# Antibody substitutions against a bacterial transcriptional regulator

Target, a bacterial transcriptional regulator: MKLKYVRESEVLKALAHPVRLQMVEIITSLREDECSVSTIQKKLGMPQSTVSQHLQILRNKGIIEGNKRKAAICYRVKDRYAKEILRMLTGS

Starting Fv, with heavy (HC) and light (LC) chains each numbered sequentially: VH: QVQLLESGAELARPGASVKLSCKASGYTFTDYSMQWVRQRPGQGLEWIGAIYIRSGSIRYSQKFKGKATLTADTSSSTASMQLSSLASEDSAVYYCARLPSENDYWGQGTSVTVSS VL: DIQMTQSPSSLSASLGGKVTITCKANQDIPISLAWYQHKPGKGPRLLIYYGKLLQSGISSRFSGSGSGRDYSFSISNLEPEDAATYYCLQSYKDLSTFGGGTKLEIK

In silico complex, binder last:
């Protein structure tokens, strides 16, 4: 049996955490030349291990992707539904 | 040590164009944007626009669309801004700047004077 | 373009005192705000980034707070060198906007 909202449900479950919602918001706010885990960590004010755990959850669900750029991995929001959810939450 | 060295002062007549340059050194030029800011006499700082060197993307403040044109030359690590159709209100000091979130660097400023 | 409303436009304060300056955006700018000091004849100097983090080499007399749309900047134990104009800068995504500035005089 194939349910209608499987992908949307996975996106919502992955975003159902205040840290992960804030991470997605931060990633969408980054300038083209701001992309490292260090930037995300400093904006959140959280330990790197905590940030890495949540980033892995978002990456595994296909919400964000990392692209290597020289000395760093640059993150951006990949999932269209996640982008729309954040636009609703922020009024952007 | 990061350094942004701007071109010298410009004196121009109304309607003319000028091209300001900003030579970067001490860092990998393509890793950062170059941004431009002006300050008119007695006025605050105004953000003009940014050029993202790696991608070639350019963004302008709405006020400066059509006034400013940003370019960059990676072989010489030089960013440039052309100001067109100059008017007296364009008389100002113009800065190039590298404005990342954690560190910033500014040029020394280039004075542009538009007089008839 | 995102609008930044900076208040007040000017103020005077005494040595050893404290001042607070605010910037309000017309939309959320998730922790994408910096505070600059600008003195005549010098380039602007970064004091605070990401709303509250102190730039290396800047006195802890400077502080910042806020999130979303509302940000505050304070200087404590005012010194003569603090006389300057202060600006917030939002850098949400690819566009930036300076606040209107606050001229601080030390009397």
């Amino acid at each position: 049996m194939k349910l209608k909202y499987v992908r949307e449900s996975e996106v919502l479950k992955a975003l159902a955490h205040p840290v992960r919602l804030q991470m997605v918001e931060i990633i969408t706010s980054l300038r083209e030349d701001e992309c490292s885990v260090s930037t995300i960590q400093k904006k959140l004010g959280m330990p790197q291990s905590t940030v890495s755990q949540h980033l892995q959850i978002l990456r595994n669900k296909g919400i964000i992707e990392g692209n290597k750029r020289k000395a760093a991995i640059c993150y951006r929001v990949k999932d269209r539904y996640a982008k729309e959810i954040l636009r609703m939450l922020t009024g952007s | 040590q990061v350094q942004l060295l701007e071109s010298g002062a410009e004196l121009a007549r109304p309607g003319a164009s000028v091209k300001l340059s900003c030579k970067a050194s001490g860092y990998t030029f393509t890793d950062y944007s170059m941004q431009w800011v002006r300050q008119r006499p007695g006025q605050g700082l105004e953000w003009i626009g940014a050029i993202y060197i790696r991608s070639g993307s350019i963004r302008y403040s709405q006020k400066f669309k059509g006034k400013a044109t940003l370019t960059a030359d990676t072989s010489s690590s030089t960013a440039s801004m052309q100001l067109s159709s100059l008017a007296s209100e364009d008389s100002a000091v113009y800065y190039c700047a590298r404005l990342p979130s954690e560190n910033d660097y500014w040029g020394q400023g280039t004075s542009v004077t538009v007089s008839s | 373009d995102i609008q930044m409303t900076q208040s007040p436009s000017s103020l005077s304060a005494s040595l050893g005192g404290k001042v607070t300056i605010t910037c309000k955006a017309n939309q959320d700018i998730p922790i994408s705000l910096a505070w600059y000091q600008h003195k005549p004849g010098k380039g602007p100097r970064l004091l605070i980034y990401y709303g509250k983090l102190l730039q290396s080499g800047i006195s802890s007399r400077f502080s910042g707070s806020g999130s979303g749309r509302d940000y505050s900047f304070s200087i404590s134990n005012l010194e003569p060198e603090d006389a300057a104009t202060y600006y917030c800068l939002q850098s949400y995504k690819d566009l930036s906007t300076f606040g209107g500035g606050t001229k601080l005089e030390i009397k």

All structures and outcomes here were computed, and none was measured experimentally.

## 1. LC p.Tyr50Glu

According to the prediction, LC p.Tyr50Glu bound far worse than the starting design, which remained the working design. Tyr50, in CDR-L2, had packed against Thr39, Lys42 and Lys43 on a target helix. The mutant could not be placed reliably. Although glutamate complements lysine in charge, that apparently could not replace the ring's broad surface.

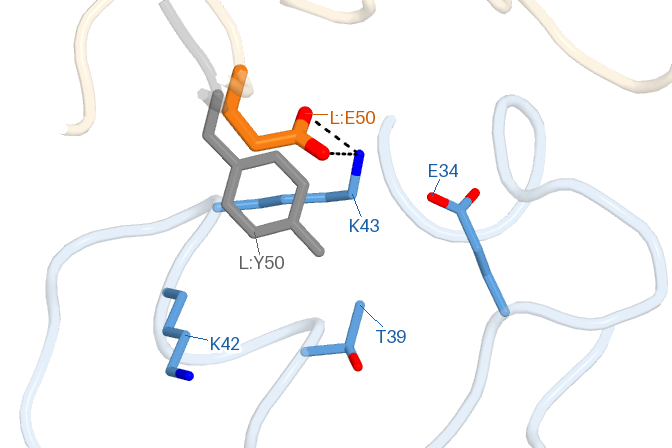
LC p.Tyr50Glu beside target Glu34, Thr39, Lys42 and Lys43, with the old side chain gray, the new one orange and target residues blue. These views use one predicted model apiece and draw its polar contacts as dashes; the discussion ignores those that don't recur across predictions.

## 2. HC p.Tyr52Gln/p.Ser57Asn

Applying HC p.Tyr52Gln/p.Ser57Asn yielded a much looser predicted binder, with no dependable pose. In CDR-H2, Tyr52 had rested on target loop residues Glu32 and Asp33, while Ser57 only grazed Glu32. Losing the ring was a plausible cause, but the substitutions were not separated.

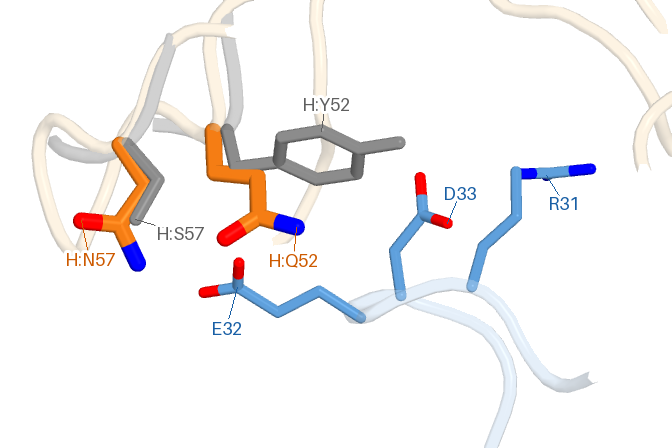
HC p.Tyr52Gln/p.Ser57Asn overlaid on the earlier pose, near target Arg31, Glu32 and Asp33.

## 3. HC p.Ser33Asp

The HC p.Ser33Asp mutant showed greatly reduced predicted binding. Ser33, in CDR-H1, had hydrogen-bonded to target Asp33 through both side chain and backbone. No convincing complex emerged, perhaps because a small hydrogen-bond donor had become a carboxylate facing another carboxylate.

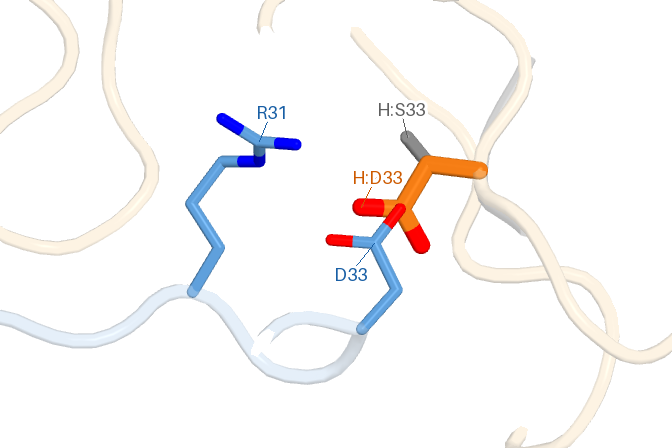
HC p.Ser33Asp overlaid on the earlier pose, near target Arg31 and Asp33.

## 4. HC p.Ser57Tyr/LC p.Ser91Asn

With HC p.Ser57Tyr/LC p.Ser91Asn, predicted affinity fell far below the working design's. Both serines had made only glancing contact, HC Ser57 with target Glu32 and LC Ser91, in CDR-L3, with target Ser29 and Arg31. Either larger replacement might have crowded the interface, but without a trustworthy pose the cause remained open.

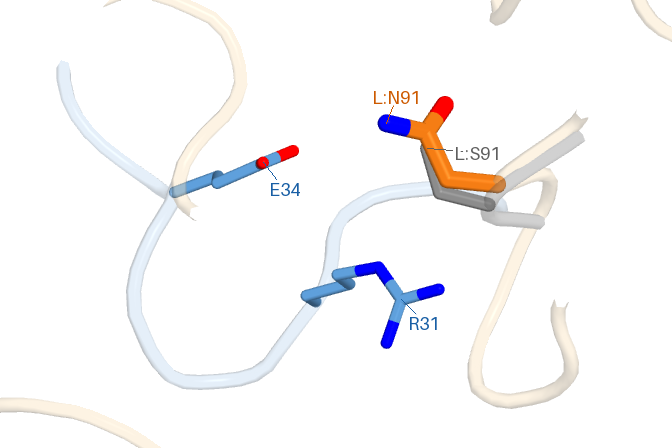
LC p.Ser91Asn near target Arg31 and Glu34.

## 5. HC p.Glu102Leu

The prediction had HC p.Glu102Leu binding worse than the working design. Glu102, in CDR-H3, had packed against target Lys42 and formed a salt bridge with it. Leucine kept only the packing, suggesting that the charge mattered. LC Lys93 also lost its packing on target Thr28.

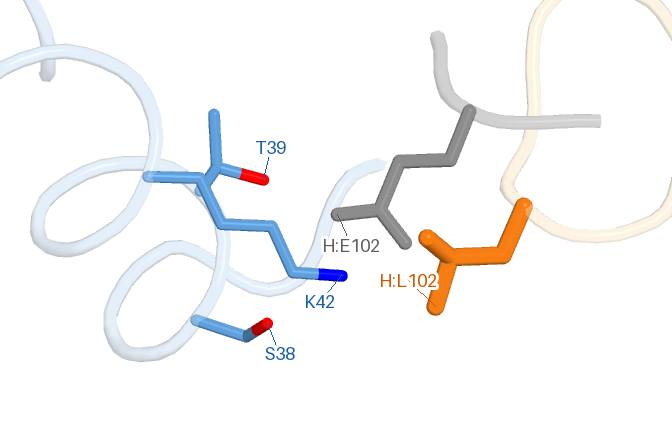
HC p.Glu102Leu near target Ser38, Thr39 and Lys42.

## 6. HC p.Tyr52Phe

HC p.Tyr52Phe yielded a tighter predicted binder and became the working design. Phenylalanine lay against target Glu32 and Asp33 just as tyrosine had, so the contacts did not explain the gain. Possibly the hydroxyl had been shielded from water without a hydrogen bond to compensate.

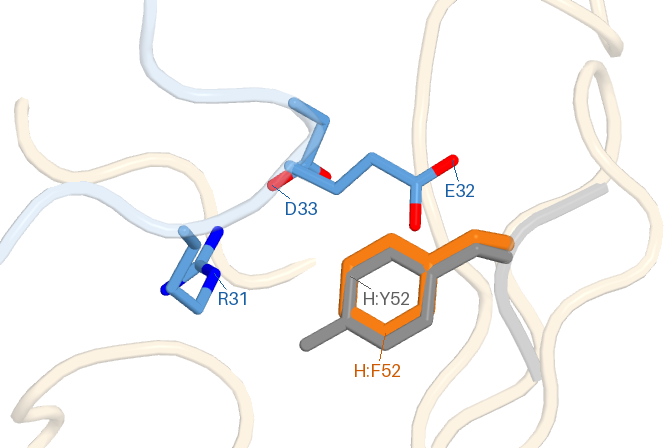
HC p.Tyr52Phe near target Arg31, Glu32 and Asp33.

## 7. LC p.Leu53Gln/p.Asp94Glu

The LC p.Leu53Gln/p.Asp94Glu mutant showed reduced binding in the model and was dropped. In CDR-L2, Gln53 exchanged leucine's packing on target Lys42 for a hydrogen bond to that residue's backbone. In CDR-L3, Glu94 lost aspartate's hydrogen bond to the backbone of target Glu32, yet stayed near its like charge. Either loss could have contributed.

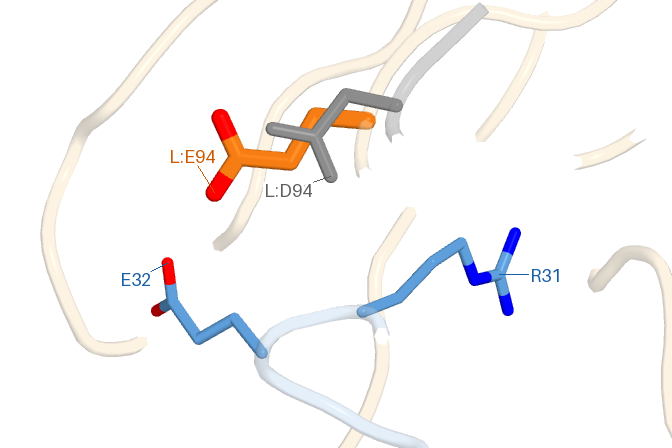
LC p.Asp94Glu near target Arg31 and Glu32.

## 8. HC p.Ser57Asp/p.Ser101Arg

For HC p.Ser57Asp/p.Ser101Arg, computed affinity diminished. Asp57 brought a negative charge close to target Glu32. In CDR-H3, where Ser101 had merely brushed target Glu34, arginine packed on it and formed a salt bridge with target Asp33, but also approached the positive Arg31. Repulsion at either site may have outweighed the new attraction.

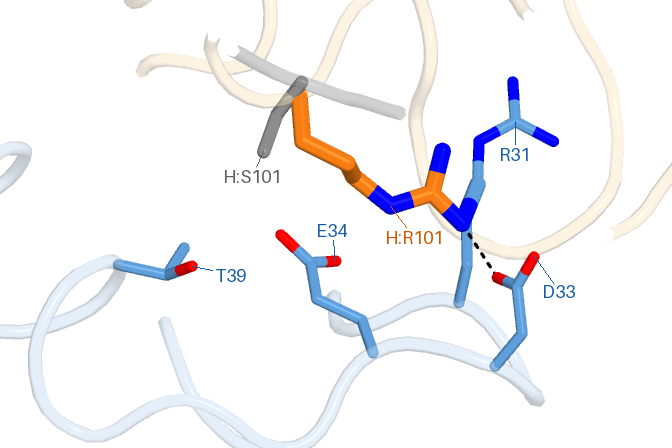
HC p.Ser101Arg near target Arg31, Asp33, Glu34 and Thr39.

## 9. HC p.Phe52Trp

According to the prediction, HC p.Phe52Trp bound far worse than the working design. Phenylalanine's packing on target Glu32 and Asp33 gave way to an unresolved pose. The site seemed to accommodate a single ring but not the bulkier indole.

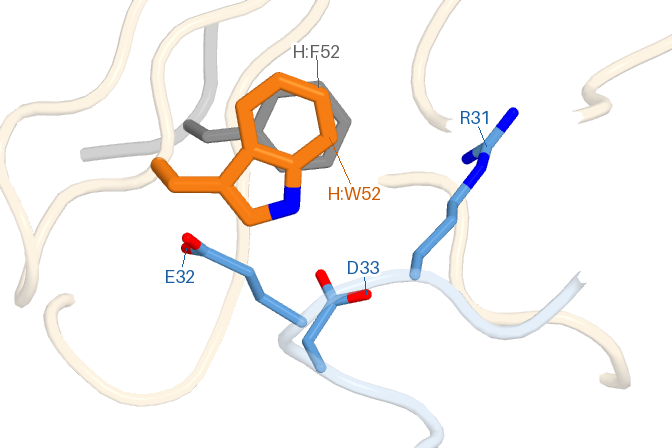
HC p.Phe52Trp near target Arg31, Glu32 and Asp33.

## 10. LC p.Tyr49Phe

Applying LC p.Tyr49Phe yielded a binder predicted to be roughly equivalent to the working design, which kept its tyrosine. This framework residue had only skimmed target Lys42, and phenylalanine made no consistent target contact. The hydroxyl apparently contributed little at this stage.

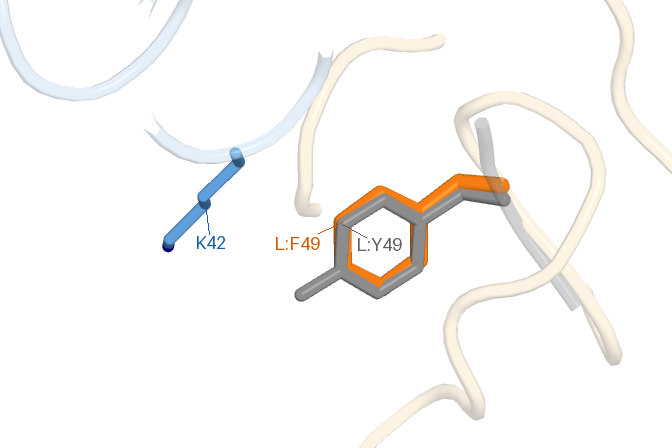
LC p.Tyr49Phe near target Lys42.

## 11. HC p.Ser101Trp/LC p.Ser91Tyr

The HC p.Ser101Trp/LC p.Ser91Tyr mutant showed weaker predicted binding. Replacing two lightly engaged serines, Trp101 packed on target Asp33 and Glu34, while Tyr91 grazed target Arg31 and Glu34. Elsewhere, HC Leu99 lost its backbone hydrogen bond to target Arg31, and LC Asp28 and Pro30 both lost touch with target Glu25. The added bulk may have shifted the binder.

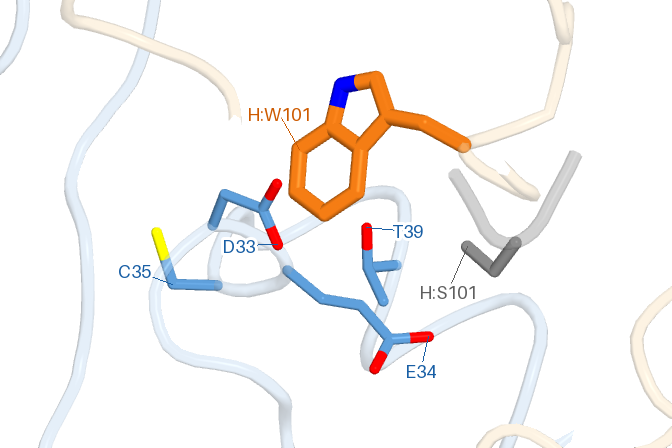
HC p.Ser101Trp near target Asp33, Glu34, Cys35 and Thr39.

## 12. HC p.Leu99Phe/LC p.Ile31Val

With HC p.Leu99Phe/LC p.Ile31Val, predicted affinity improved, and both substitutions entered the working design. Phe99, in CDR-H3, kept leucine's backbone hydrogen bond to target Arg31. Val31, in CDR-L1, kept isoleucine's packing on target Lys43. HC Arg54 gained packing on target Arg69, hinting at a small adjustment in fit, but the contacts at the substituted sites offered no explanation.

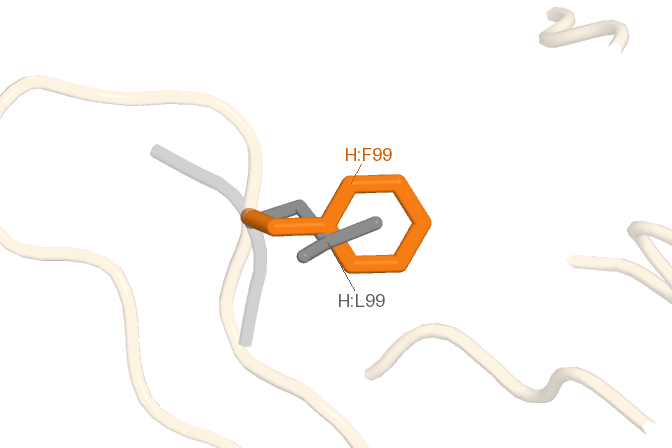
HC p.Leu99Phe, with no target residue close enough to draw.

## 13. HC p.Asp31Glu/LC p.Ser91Tyr

The model had HC p.Asp31Glu/LC p.Ser91Tyr binding worse than the working design. Asp31, in CDR-H1, had packed on target Lys70 and formed a salt bridge with it; the longer glutamate paired with target Arg69 instead. Tyr91 added only a faint contact with target Glu34, and LC Asp28 again left the vicinity of target Glu25. Both Tyr91 mutants had now fared worse, although neither isolated that substitution.

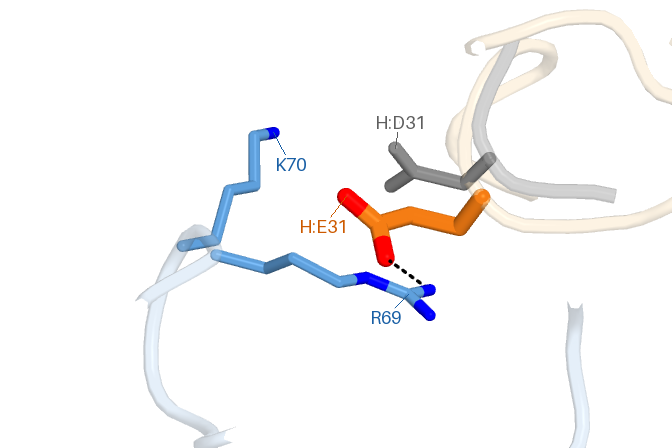
HC p.Asp31Glu near target Arg69 and Lys70.

## 14. LC p.Pro30Val/p.Leu53Tyr

LC p.Pro30Val/p.Leu53Tyr yielded a tighter predicted binder and was carried forward. In CDR-L1, Pro30 had packed only on target Glu25. Valine also reached target Ile26 and Ser29 and made a backbone hydrogen bond to target Lys43; unlike proline, it has an amide hydrogen to donate.

Tyr53 packed on target Lys42 and hydrogen-bonded to its backbone, combining what leucine and glutamine had each done. LC Tyr49 also gained a hydrogen bond to Lys42. Either substitution, or both, could have driven the gain.

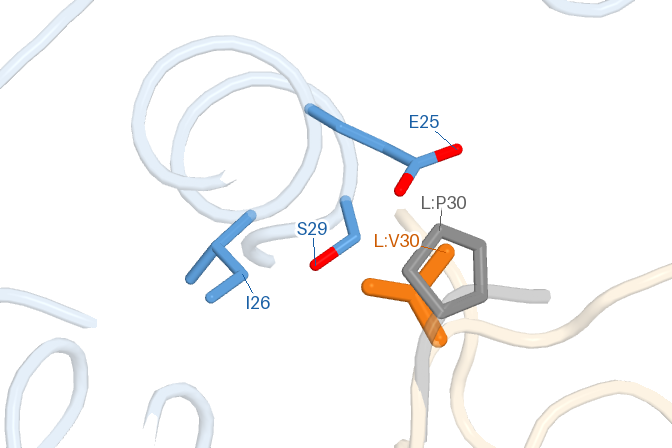
LC p.Pro30Val near target Glu25, Ile26 and Ser29.

## 15. HC p.Ser33Gln/LC p.Lys93Tyr

The HC p.Ser33Gln/LC p.Lys93Tyr mutant showed sharply reduced predicted binding. Gln33 kept the backbone hydrogen bond to target Asp33 and packed on it, but its side chain bonded to target Arg31 instead. Tyr93, in CDR-L3, retained the main-chain hydrogen bond with target Ser29 but lost lysine's packing on Thr28 and Ser29.

HC Phe52 also lost contact with target Asp33, and LC Asp94 with target Glu32, suggesting a wider disturbance along the target loop.

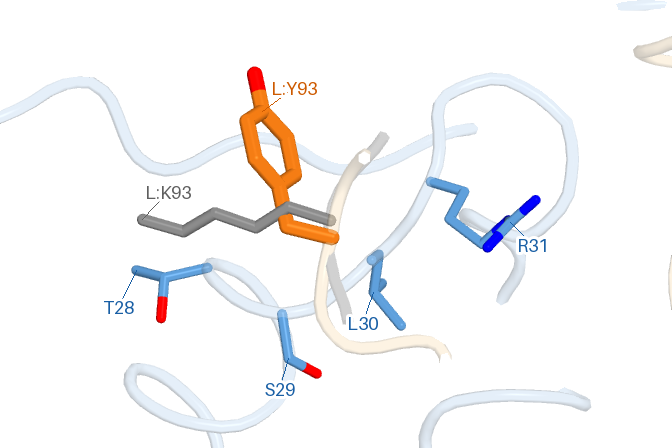
LC p.Lys93Tyr near target Thr28, Ser29, Leu30 and Arg31.

## 16. LC p.Tyr50Gln

For LC p.Tyr50Gln, computed affinity dropped steeply, and no credible pose was found. In the working design, Tyr50 hydrogen-bonded to target Glu34 and Thr39 besides packing on Thr39, Lys42 and Lys43. Neutral glutamine fared as poorly as glutamate had, pointing to the loss of tyrosine itself more than to charge.

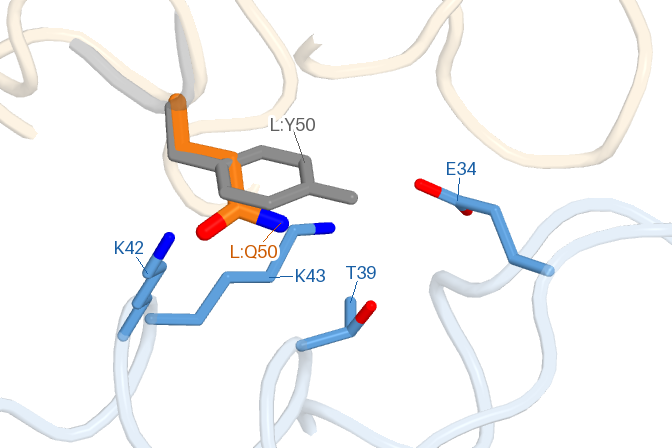
LC p.Tyr50Gln overlaid on the earlier pose, near target Glu34, Thr39, Lys42 and Lys43.

## 17. HC p.Pro100Asp

According to the prediction, HC p.Pro100Asp bound about as well as the working design, which kept its proline. Pro100, in CDR-H3, had made a backbone hydrogen bond to target Arg31, whereas aspartate only brushed that residue. A favorable charge may have offset the lost bond, though no salt bridge formed.

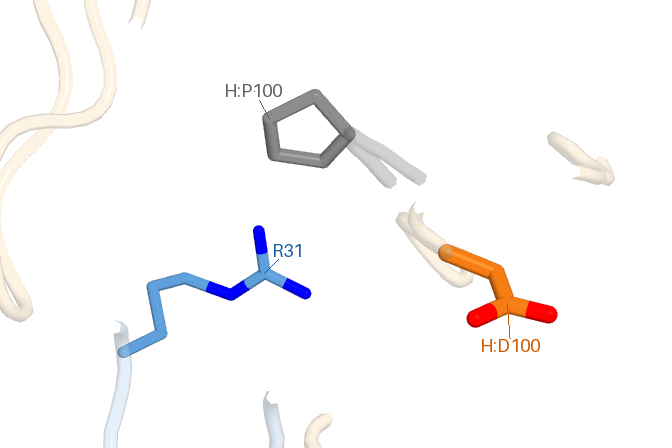
HC p.Pro100Asp near target Arg31, with the earlier binder overlaid on the new pose.

## 18. HC p.Pro100Arg/p.Glu102Leu

Applying HC p.Pro100Arg/p.Glu102Leu yielded a far looser predicted binder that could not be positioned with confidence. Leucine could supply neither Glu102's hydrogen bond to target Ser38 nor its salt bridge with target Lys42. That substitution alone had cost less in an earlier background, so placing arginine at Pro100's site beside target Arg31 probably added to the damage.

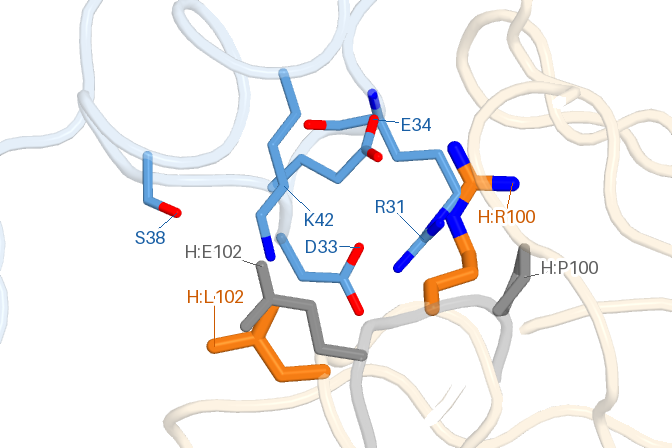
HC p.Pro100Arg/p.Glu102Leu overlaid on the earlier pose, near target Arg31, Asp33, Glu34, Ser38 and Lys42.

## The final design

The best design was mutant 14, carrying HC p.Tyr52Phe/p.Leu99Phe and LC p.Pro30Val/p.Ile31Val/p.Leu53Tyr. It had a confidently modelled interface and was predicted to bind far better than the starting design.

Final sequence: VH: QVQLLESGAELARPGASVKLSCKASGYTFTDYSMQWVRQRPGQGLEWIGAIFIRSGSIRYSQKFKGKATLTADTSSSTASMQLSSLASEDSAVYYCARFPSENDYWGQGTSVTVSS VL: DIQMTQSPSSLSASLGGKVTITCKANQDIVVSLAWYQHKPGKGPRLLIYYGKYLQSGISSRFSGSGSGRDYSFSISNLEPEDAATYYCLQSYKDLSTFGGGTKLEIK

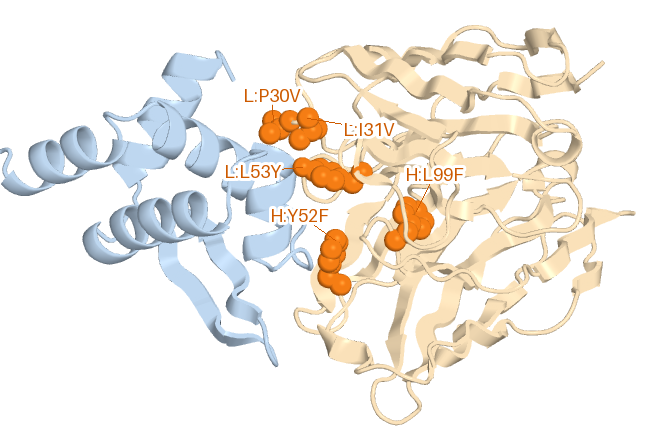
The final complex, with the target pale blue, the binder pale orange and side chains that differ from the start as orange spheres.

## What the predictions favored

Along the target's Arg31–Glu34 loop, the predictions favored a small hydrogen-bonding serine at HC 33 and a single ring at HC 52, with phenylalanine ahead of tyrosine. On the helix bearing target Ser38 to Lys43, they favored tyrosine at LC 50 and glutamate at HC 102, pairing packing with hydrogen bonds and a salt bridge.

Evidence from paired substitutions was less certain. It supported valines at LC 30 and 31 against the target helices, tyrosine at LC 53 on target Lys42, phenylalanine at HC 99, and retaining LC Lys93 and Asp94 beside target Thr28, Ser29 and Glu32.

The predictions argued against removing the LC 50 ring, enlarging the HC 52 ring, or adding charges next to like charges in the target loop. Every mutant that enlarged the serines at HC 33, 57 or 101 or LC 91 also fared worse, although most carried a second substitution.